The target is a type II toxin-antitoxin system RelE/ParE family toxin from Hafniaceae, possibly just one domain of it.

Target sequence: MQHGLEPRHWKPRNDLGAGVTEIRINEDNNQHRIIYVATFHECIYVLHCFVKKTQKTSQKDNEIVALRYQEIIKERSLKHG

Starting minibinder: EKFSKETVKKEVKFLFKLLKKGFETDEEEEKPIAKLVKLFIELTQEGGKIIRFELGEDGSLDVRPFEAQ

Predicted complex (target, then binder):
Amino acid sequence: MQHGLEPRHWKPRNDLGAGVTEIRINEDNNQHRIIYVATFHECIYVLHCFVKKTQKTSQKDNEIVALRYQEIIKERSLKHG
Amino acid sequence: EKFSKETVKKEVKFLFKLLKKGFETDEEEEKPIAKLVKLFIELTQEGGKIIRFELGEDGSLDVRPFEAQ
């Protein structure tokens, strides 16, 4: 529902996949973004990392994340099914 | 490539805790994570790979690329 009471460094990205989250990491004058999913019990997947010049994530970066999320879901379904 | 296994393990455990709980970080805590980001950029950008962190039963942490098509 409401969230982000103190969302300094992270933001949900369920638009790219269930449980997908974006976290911001500052390093000198650059903002690095880690896009990951941590909803699985045994592991965390890091889908994409990049340096962001503005606050907007590019369309290409969004497409990469969504694609990789689907690859994980397919892979896990095959292994568990 | 030349990151020590011990350094990666320690910093990844911290990141794992942060990502699982969704806690905010202070500026002092961001420095250890920055080393991981450089590694992650090298793996995801150059290799085109997904990185998988796996927590073992003994509390050990494995980090390995996940090759997906």

All structures and binding changes here are computational predictions, not measurements.

Problem: The starting design is the reference. Its F16 and K20 lie against target I44, with K20 also hydrogen-bonding to the backbone of target A38 and F40. Its V37 meets target H32 and I34, and its G48 grazes target R68. Is F16Y+K20F+V37H+G48Y worth making?

Solution: Probably not; binding is predicted to fall. No reliable pose emerges. Phenylalanine cannot make lysine's side-chain hydrogen bonds, but any of the swaps could be responsible.

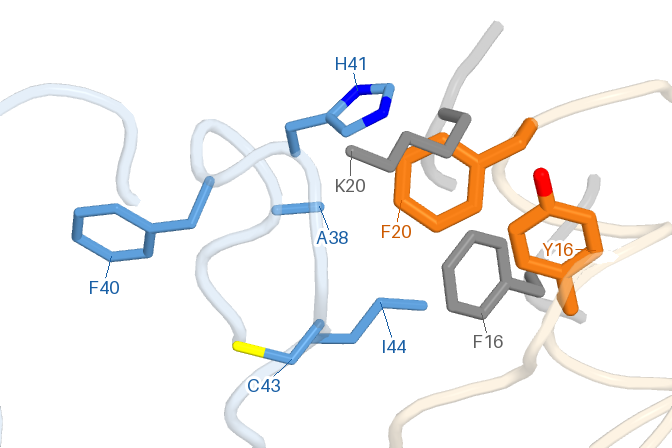
K20F and F16Y near target A38, F40 and I44, with old side chains gray, new ones orange and target residues blue. Each close-up shows one of several predicted models, with close polar atoms joined by dashes; a bond that most other predictions lack is treated as absent in the text.

Problem: Binder F16, in the first helix, touches target I44, while the loop residue G48 only brushes target R68. Does F16Y+G48P outperform the reference?

Solution: No, they are predicted to bind alike, so the reference stays. Y16 keeps target I44 and adds C43, P48 makes no lasting contact, and binder K38 gains a salt bridge to target E27. The pair seems tolerated, perhaps because tyrosine preserves the aromatic ring.

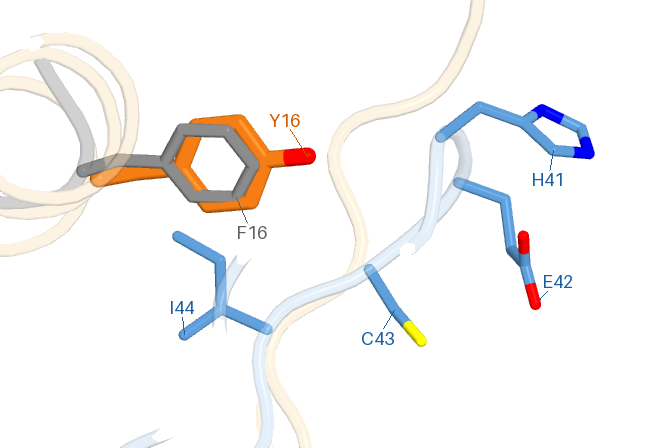
F16Y beside target C43 and I44.

Problem: In the binder's second helix, I33 rests on target I25, and V37 on target H32 and I34. After I33V+V37S, how well does it bind?

Solution: Probably less well than before, and its placement becomes uncertain. Both swaps shrink a side chain and serine adds polarity, which may leave this hydrophobic patch poorly covered.

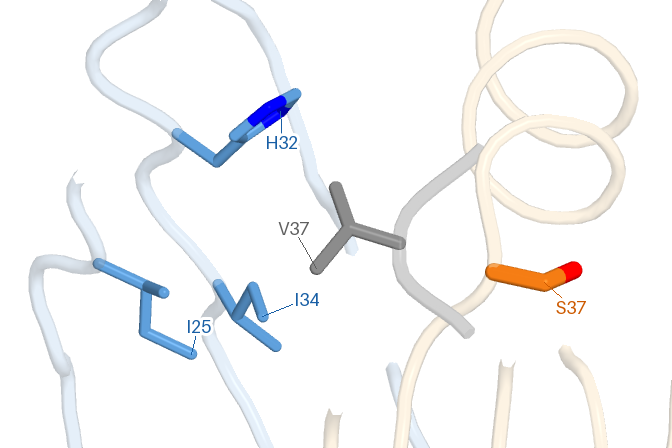
V37S with target I25, H32 and I34.

Problem: Binder F16 contacts target I44, and E54, on the binder's first strand, skims target E42 and C43. True or false: F16L+E54Y would boost affinity.

Solution: False; predicted affinity goes down, with no dependable pose. Losing the ring at position 16 may matter, but its effect cannot be separated from the new bulk at 54.

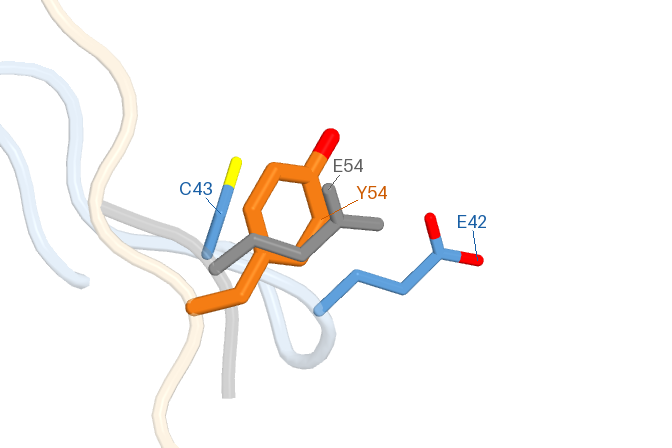
E54Y next to target E42 and C43.

Problem: Binder F16 sits against target I44, whereas the loop residue F23 has no consistent contact with the target. Is F16Y+F23E worthwhile?

Solution: Probably, yes. A gain in binding is predicted, and this variant becomes the reference. Y16 still touches target I44, E23 stays clear, and binder V37 loses target I34, so the contacts do not explain the gain. Replacing an unused hydrophobic loop residue may help, though F23E is never tried alone.

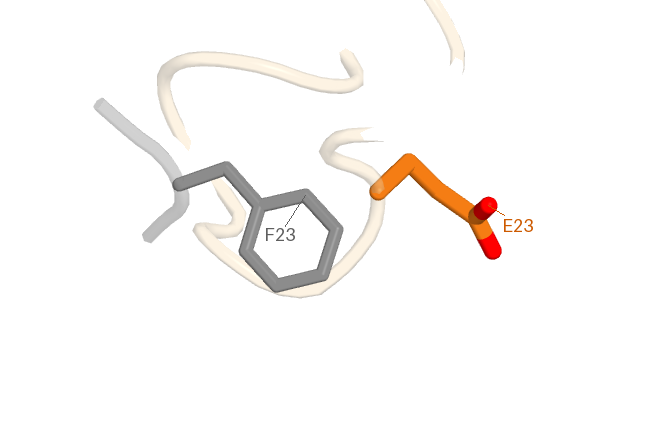
F23E, with the old binder laid onto the new pose and no target residue near enough to draw.

Problem: Binder T44 leans on target H48 and hydrogen-bonds to H48, R68 and the backbone of C49. Binder I51 pairs backbone to backbone with target V46. Does T44L+I51V beat the reference?

Solution: No, it is predicted to underperform. V51 preserves the strand pairing, but L44 loses its hold on the target, and binder F40 and I41 slip from target C49 and F50, respectively. The likelier cause is leucine, which lacks threonine's hydrogen-bonding hydroxyl.

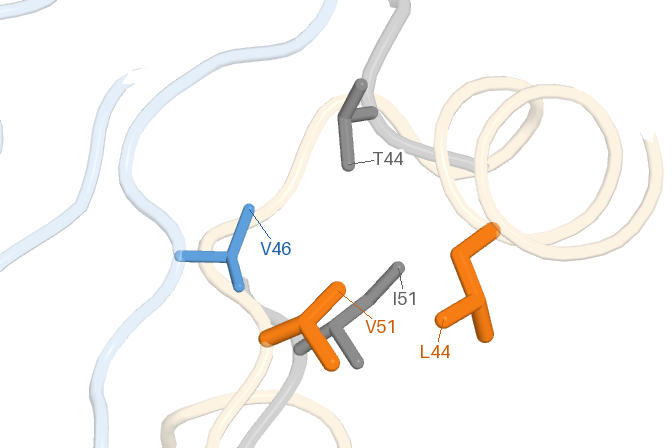
T44L and I51V with target V46, the old binder laid onto the new pose.

Problem: Binder K20 touches target I44 and bonds to the backbone of A38. Binder I50 meets target Y45, R68 and I72; binder F66 meets target Y45, I72 and E75; and binder A68 meets target E71. How well does K20P+I50L+F66H+A68H bind?

Solution: Probably far less well than before. The model cannot place it with confidence. Proline could disrupt the first helix, while L50 and H66 alter the packing around target Y45 and I72, so the blame is unresolved.

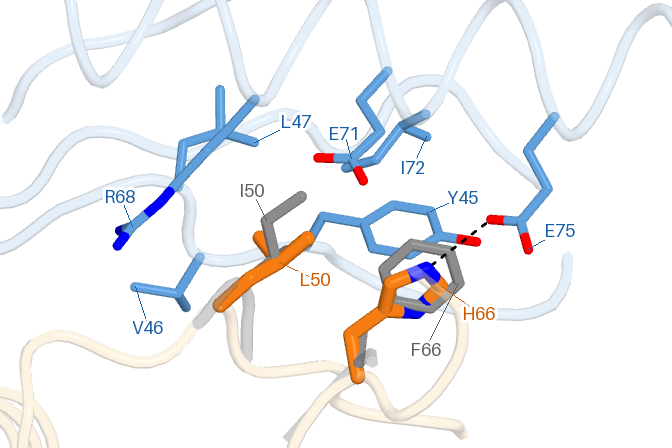
I50L and F66H facing target Y45, R68, I72 and E75.

Problem: Binder L18 touches target R8 and I23, and binder G22 has no stable contact. Binder K20 engages target A38 and I44, and binder I50 lies on target Y45, R68 and I72. True or false: L18I+K20R+G22R+I50V would raise affinity.

Solution: True, predicted affinity goes up, and this is the new reference. R20 keeps target I44 and bonds to the backbone of target A38, F40 and C43. R22 lies along target W10 and T21, hydrogen-bonding to T21 and, through its own backbone, to H9. V50 adds target L47, while I18 only grazes target I23. The arginines' reach and hydrogen-bond donors plausibly help, but no swap is isolated.

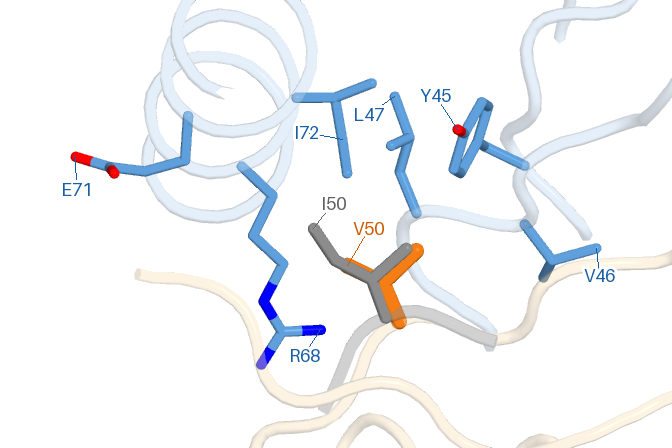
I50V among target Y45, L47, R68 and I72.

Problem: Binder L19 nestles against target I34, Y36 and I44, with a backbone hydrogen bond to Y36. Binder F40 covers target V46 and C49. Is L19Y+F40V worth making?

Solution: Probably not; binding is predicted to fall sharply, and no trustworthy pose remains. Tyrosine may crowd one hydrophobic site while valine underfills the other.

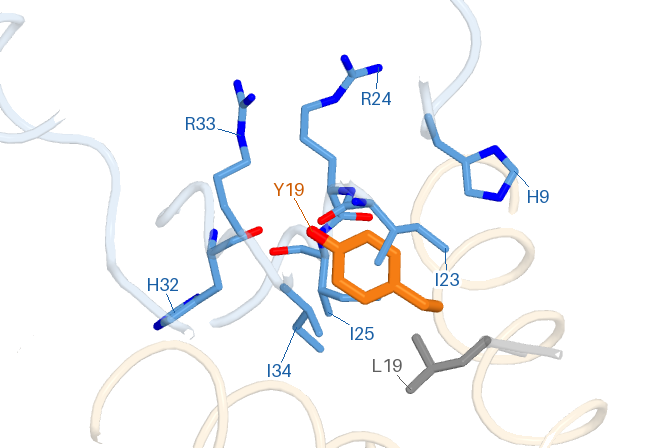
L19Y near target I23, I25 and I34, the variant laid onto the earlier design's pose.

Problem: Binder L15 contacts target I34, and the binder's last residue, Q69, brushes target E75. Does L15I+Q69N outperform the reference?

Solution: No, it is predicted to underperform by a wide margin. I15 now only skims target I34, and N69 still brushes E75. Isoleucine's branching near the backbone may fit this helix less well, but such small contact changes hardly explain the size of the loss.

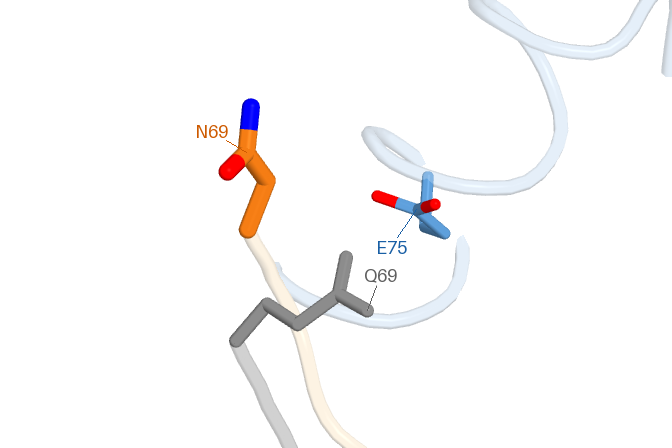
Q69N by target E75, the old binder laid onto the new pose.

Problem: Binder R22 engages target H9, W10 and T21. The binder's I18 lightly touches target I23, its Q45 target H48 and C49, and its Q69 target E75. After I18M+R22W+Q45E+Q69N, how well does it bind?

Solution: Probably much less well than before. W22 shifts to target R8 and I23, giving up arginine's hydrogen bonds; M18 reaches target R8, and N69 grazes target L67 and E71. E45 meets target H48 but sits near the like-charged target D61. Binder L55 also loses its backbone pairing with target E42. Lost bonds and charge repulsion may both contribute.

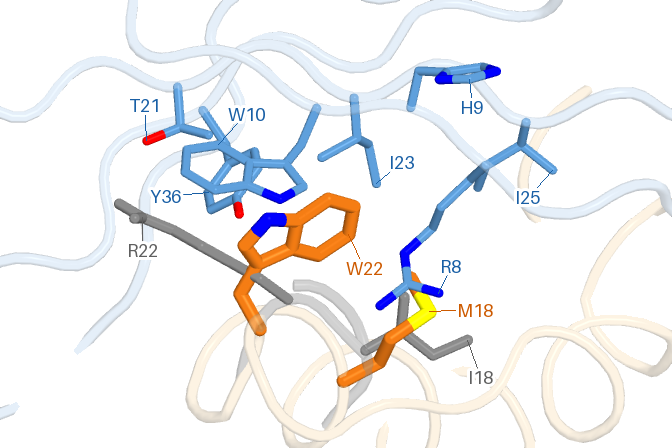
R22W and I18M around target R8, H9, W10, T21 and I23.

Problem: Binder E30 rests on target N26, and binder R52 on target C43 and Y45. True or false: E30Y+R52H would boost affinity.

Solution: False; predicted affinity stays level, and the reference is unchanged. Y30 spreads over target I25, N26, E27 and H32, hydrogen-bonding to H32. H52 keeps target Y45 but loses C43, and binder E27 comes near the like-charged target D28. Gains and losses may cancel.

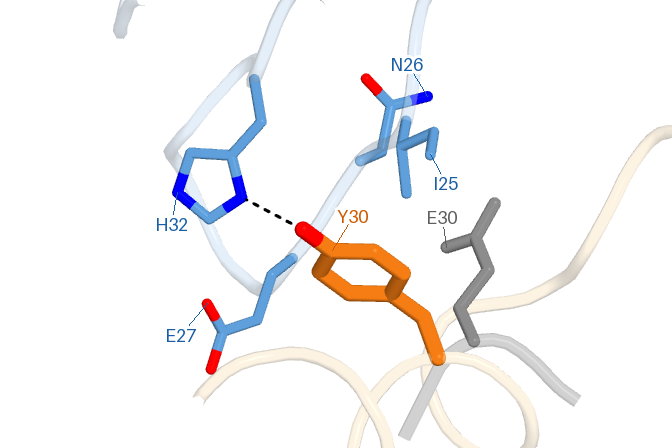
E30Y against target I25, N26, E27 and H32.

Problem: Binder R20 touches target I44 and bonds to the backbone of target A38, F40 and C43. Binder Q69 skims target E75. Is R20Y+Q69R worthwhile?

Solution: Probably not; a steep drop in binding is predicted, with no credible pose. As with phenylalanine earlier, a ring at position 20 likely cannot replace a long, basic hydrogen-bond donor. However, every variant that alters Q69 also fares badly, so that swap may contribute.

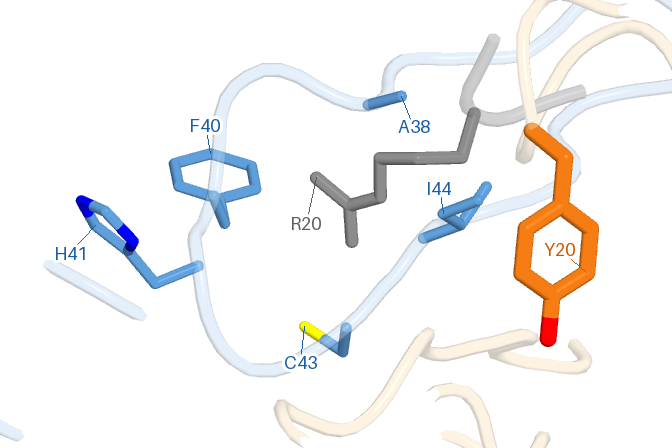
R20Y near target A38, F40, C43 and I44, the variant laid onto the earlier design's pose.

Problem: Binder Y16 lies on target I44. Binder E24 touches target H9 and bonds to it through its backbone. Does Y16P+E24N beat the reference?

Solution: No, it is expected to bind far more weakly, and its pose is unresolved. Proline removes both the aromatic ring and a backbone donor within the helix, making it the likelier culprit, though E24N is not tested separately.

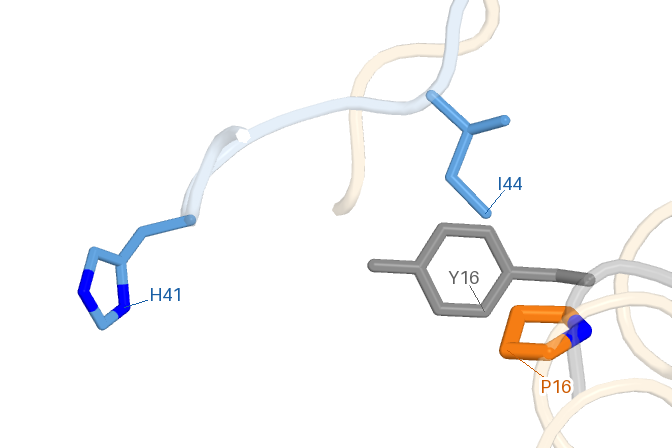
Y16P by target H41 and I44, the variant laid onto the earlier design's pose.

Problem: Binder V37 contacts target H32, and binder V50 fits among target Y45, L47, R68 and I72. How well does V37K+V50Y bind?

Solution: Probably far less well than before, with no convincing placement. Tyrosine may be too large for a site that accepts valine or isoleucine. Lysine, like histidine and serine earlier, brings polarity to position 37, which seems to prefer a hydrophobe.

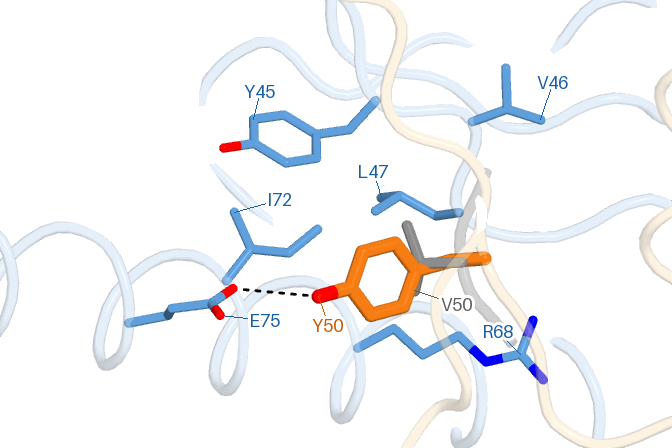
V50Y amid target Y45, L47, R68 and I72.

Problem: Binder K38 forms a salt bridge with target D28, and binder G48 grazes target R68. True or false: K38P+G48A would raise affinity.

Solution: False; predicted affinity goes down. P38 loses the bridge, A48 still only grazes target R68, and binder I41 loses target H32. Since position 48 tolerates proline in an earlier round, the lost charge and a distorted second helix at 38 are the likelier causes.

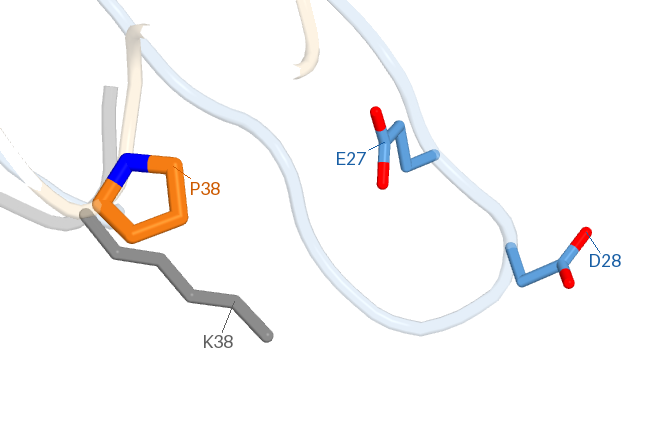
K38P opposite target E27 and D28.

Problem: In the second helix, binder E30 touches target N26 and binder A34 touches target E27. Is E30Q+A34I worth making?

Solution: Probably, yes. Stronger binding is predicted, and this variant becomes the reference. Q30 lies on target I25 and hydrogen-bonds to the backbone of N26, while binder I34 keeps the contact with target E27. Binder E27 approaches the like-charged target D28. Removing a negative charge near this acidic patch may help, as may the larger side chain at 34; E30Y+R52H also removes that charge, without a net gain.

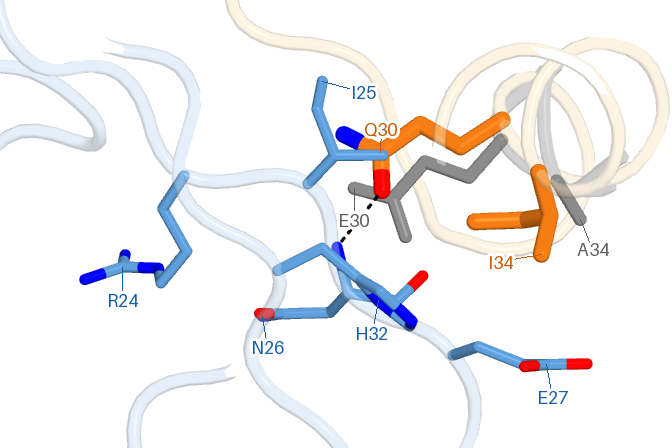
E30Q and A34I beside target I25, N26 and E27.

Problem: On the binder's first strand, K49 brushes target L47 and R68, and L55 pairs its backbone with target E42. Does K49A+L55R outperform the reference?

Solution: No, it is predicted to underperform badly, with no reliable pose. Arginine could in principle keep a backbone bond, so the contacts leave this unexplained. The swaps may unsettle the binder's own strand.

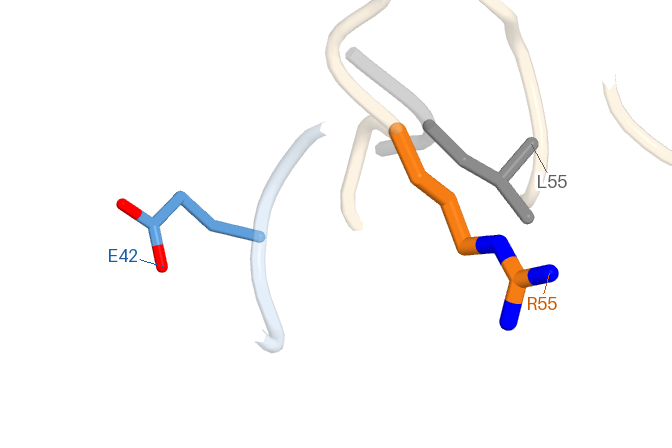
L55R next to target E42.

The best design comes from the E30Q+A34I round and carries F16Y+L18I+K20R+G22R+F23E+E30Q+A34I+I50V. It is predicted to bind far better than the start, through a confidently modelled interface.

Final sequence: EKFSKETVKKEVKFLYKILRKREETDEEEQKPIIKLVKLFIELTQEGGKVIRFELGEDGSLDVRPFEAQ

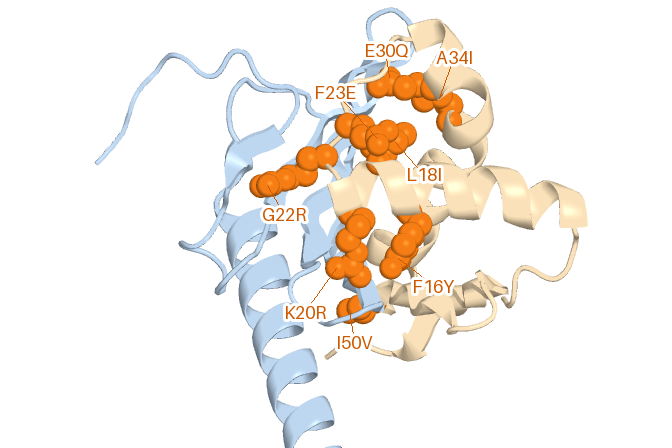
The final complex, with the target pale blue, the binder pale orange and side chains that differ from the start shown as orange spheres.

The predictions favor a binder that pairs its strand with the target's, using the backbones of binder I51, F53 and L55 against target V46, I44 and E42. Hydrophobic side chains surround that pairing: an aromatic at binder 16 and leucine at 19 by target I44, phenylalanine at binder 40 over target V46 and C49, and a compact branched residue at binder 50 by target Y45 and I72. Binder I33 and V37 cover target I25, H32 and I34, and L15 also appears worth keeping.

At the edges, the predictions favor polar groups: arginine at binder 20 for the backbone of target A38 and F40, arginine at binder 22 by target H9 and W10, and threonine at binder 44 by target H48 and C49. Glutamine at binder 30, isoleucine at 34 and lysine at 38 suit the stretch from target I25 to D28.

They disfavor helix prolines, rings at binder 19, 20 or 50, polar residues at 37, an acid at 45, and changes to L55 or Q69. Because every swap comes with others, these preferences are inferences from combinations.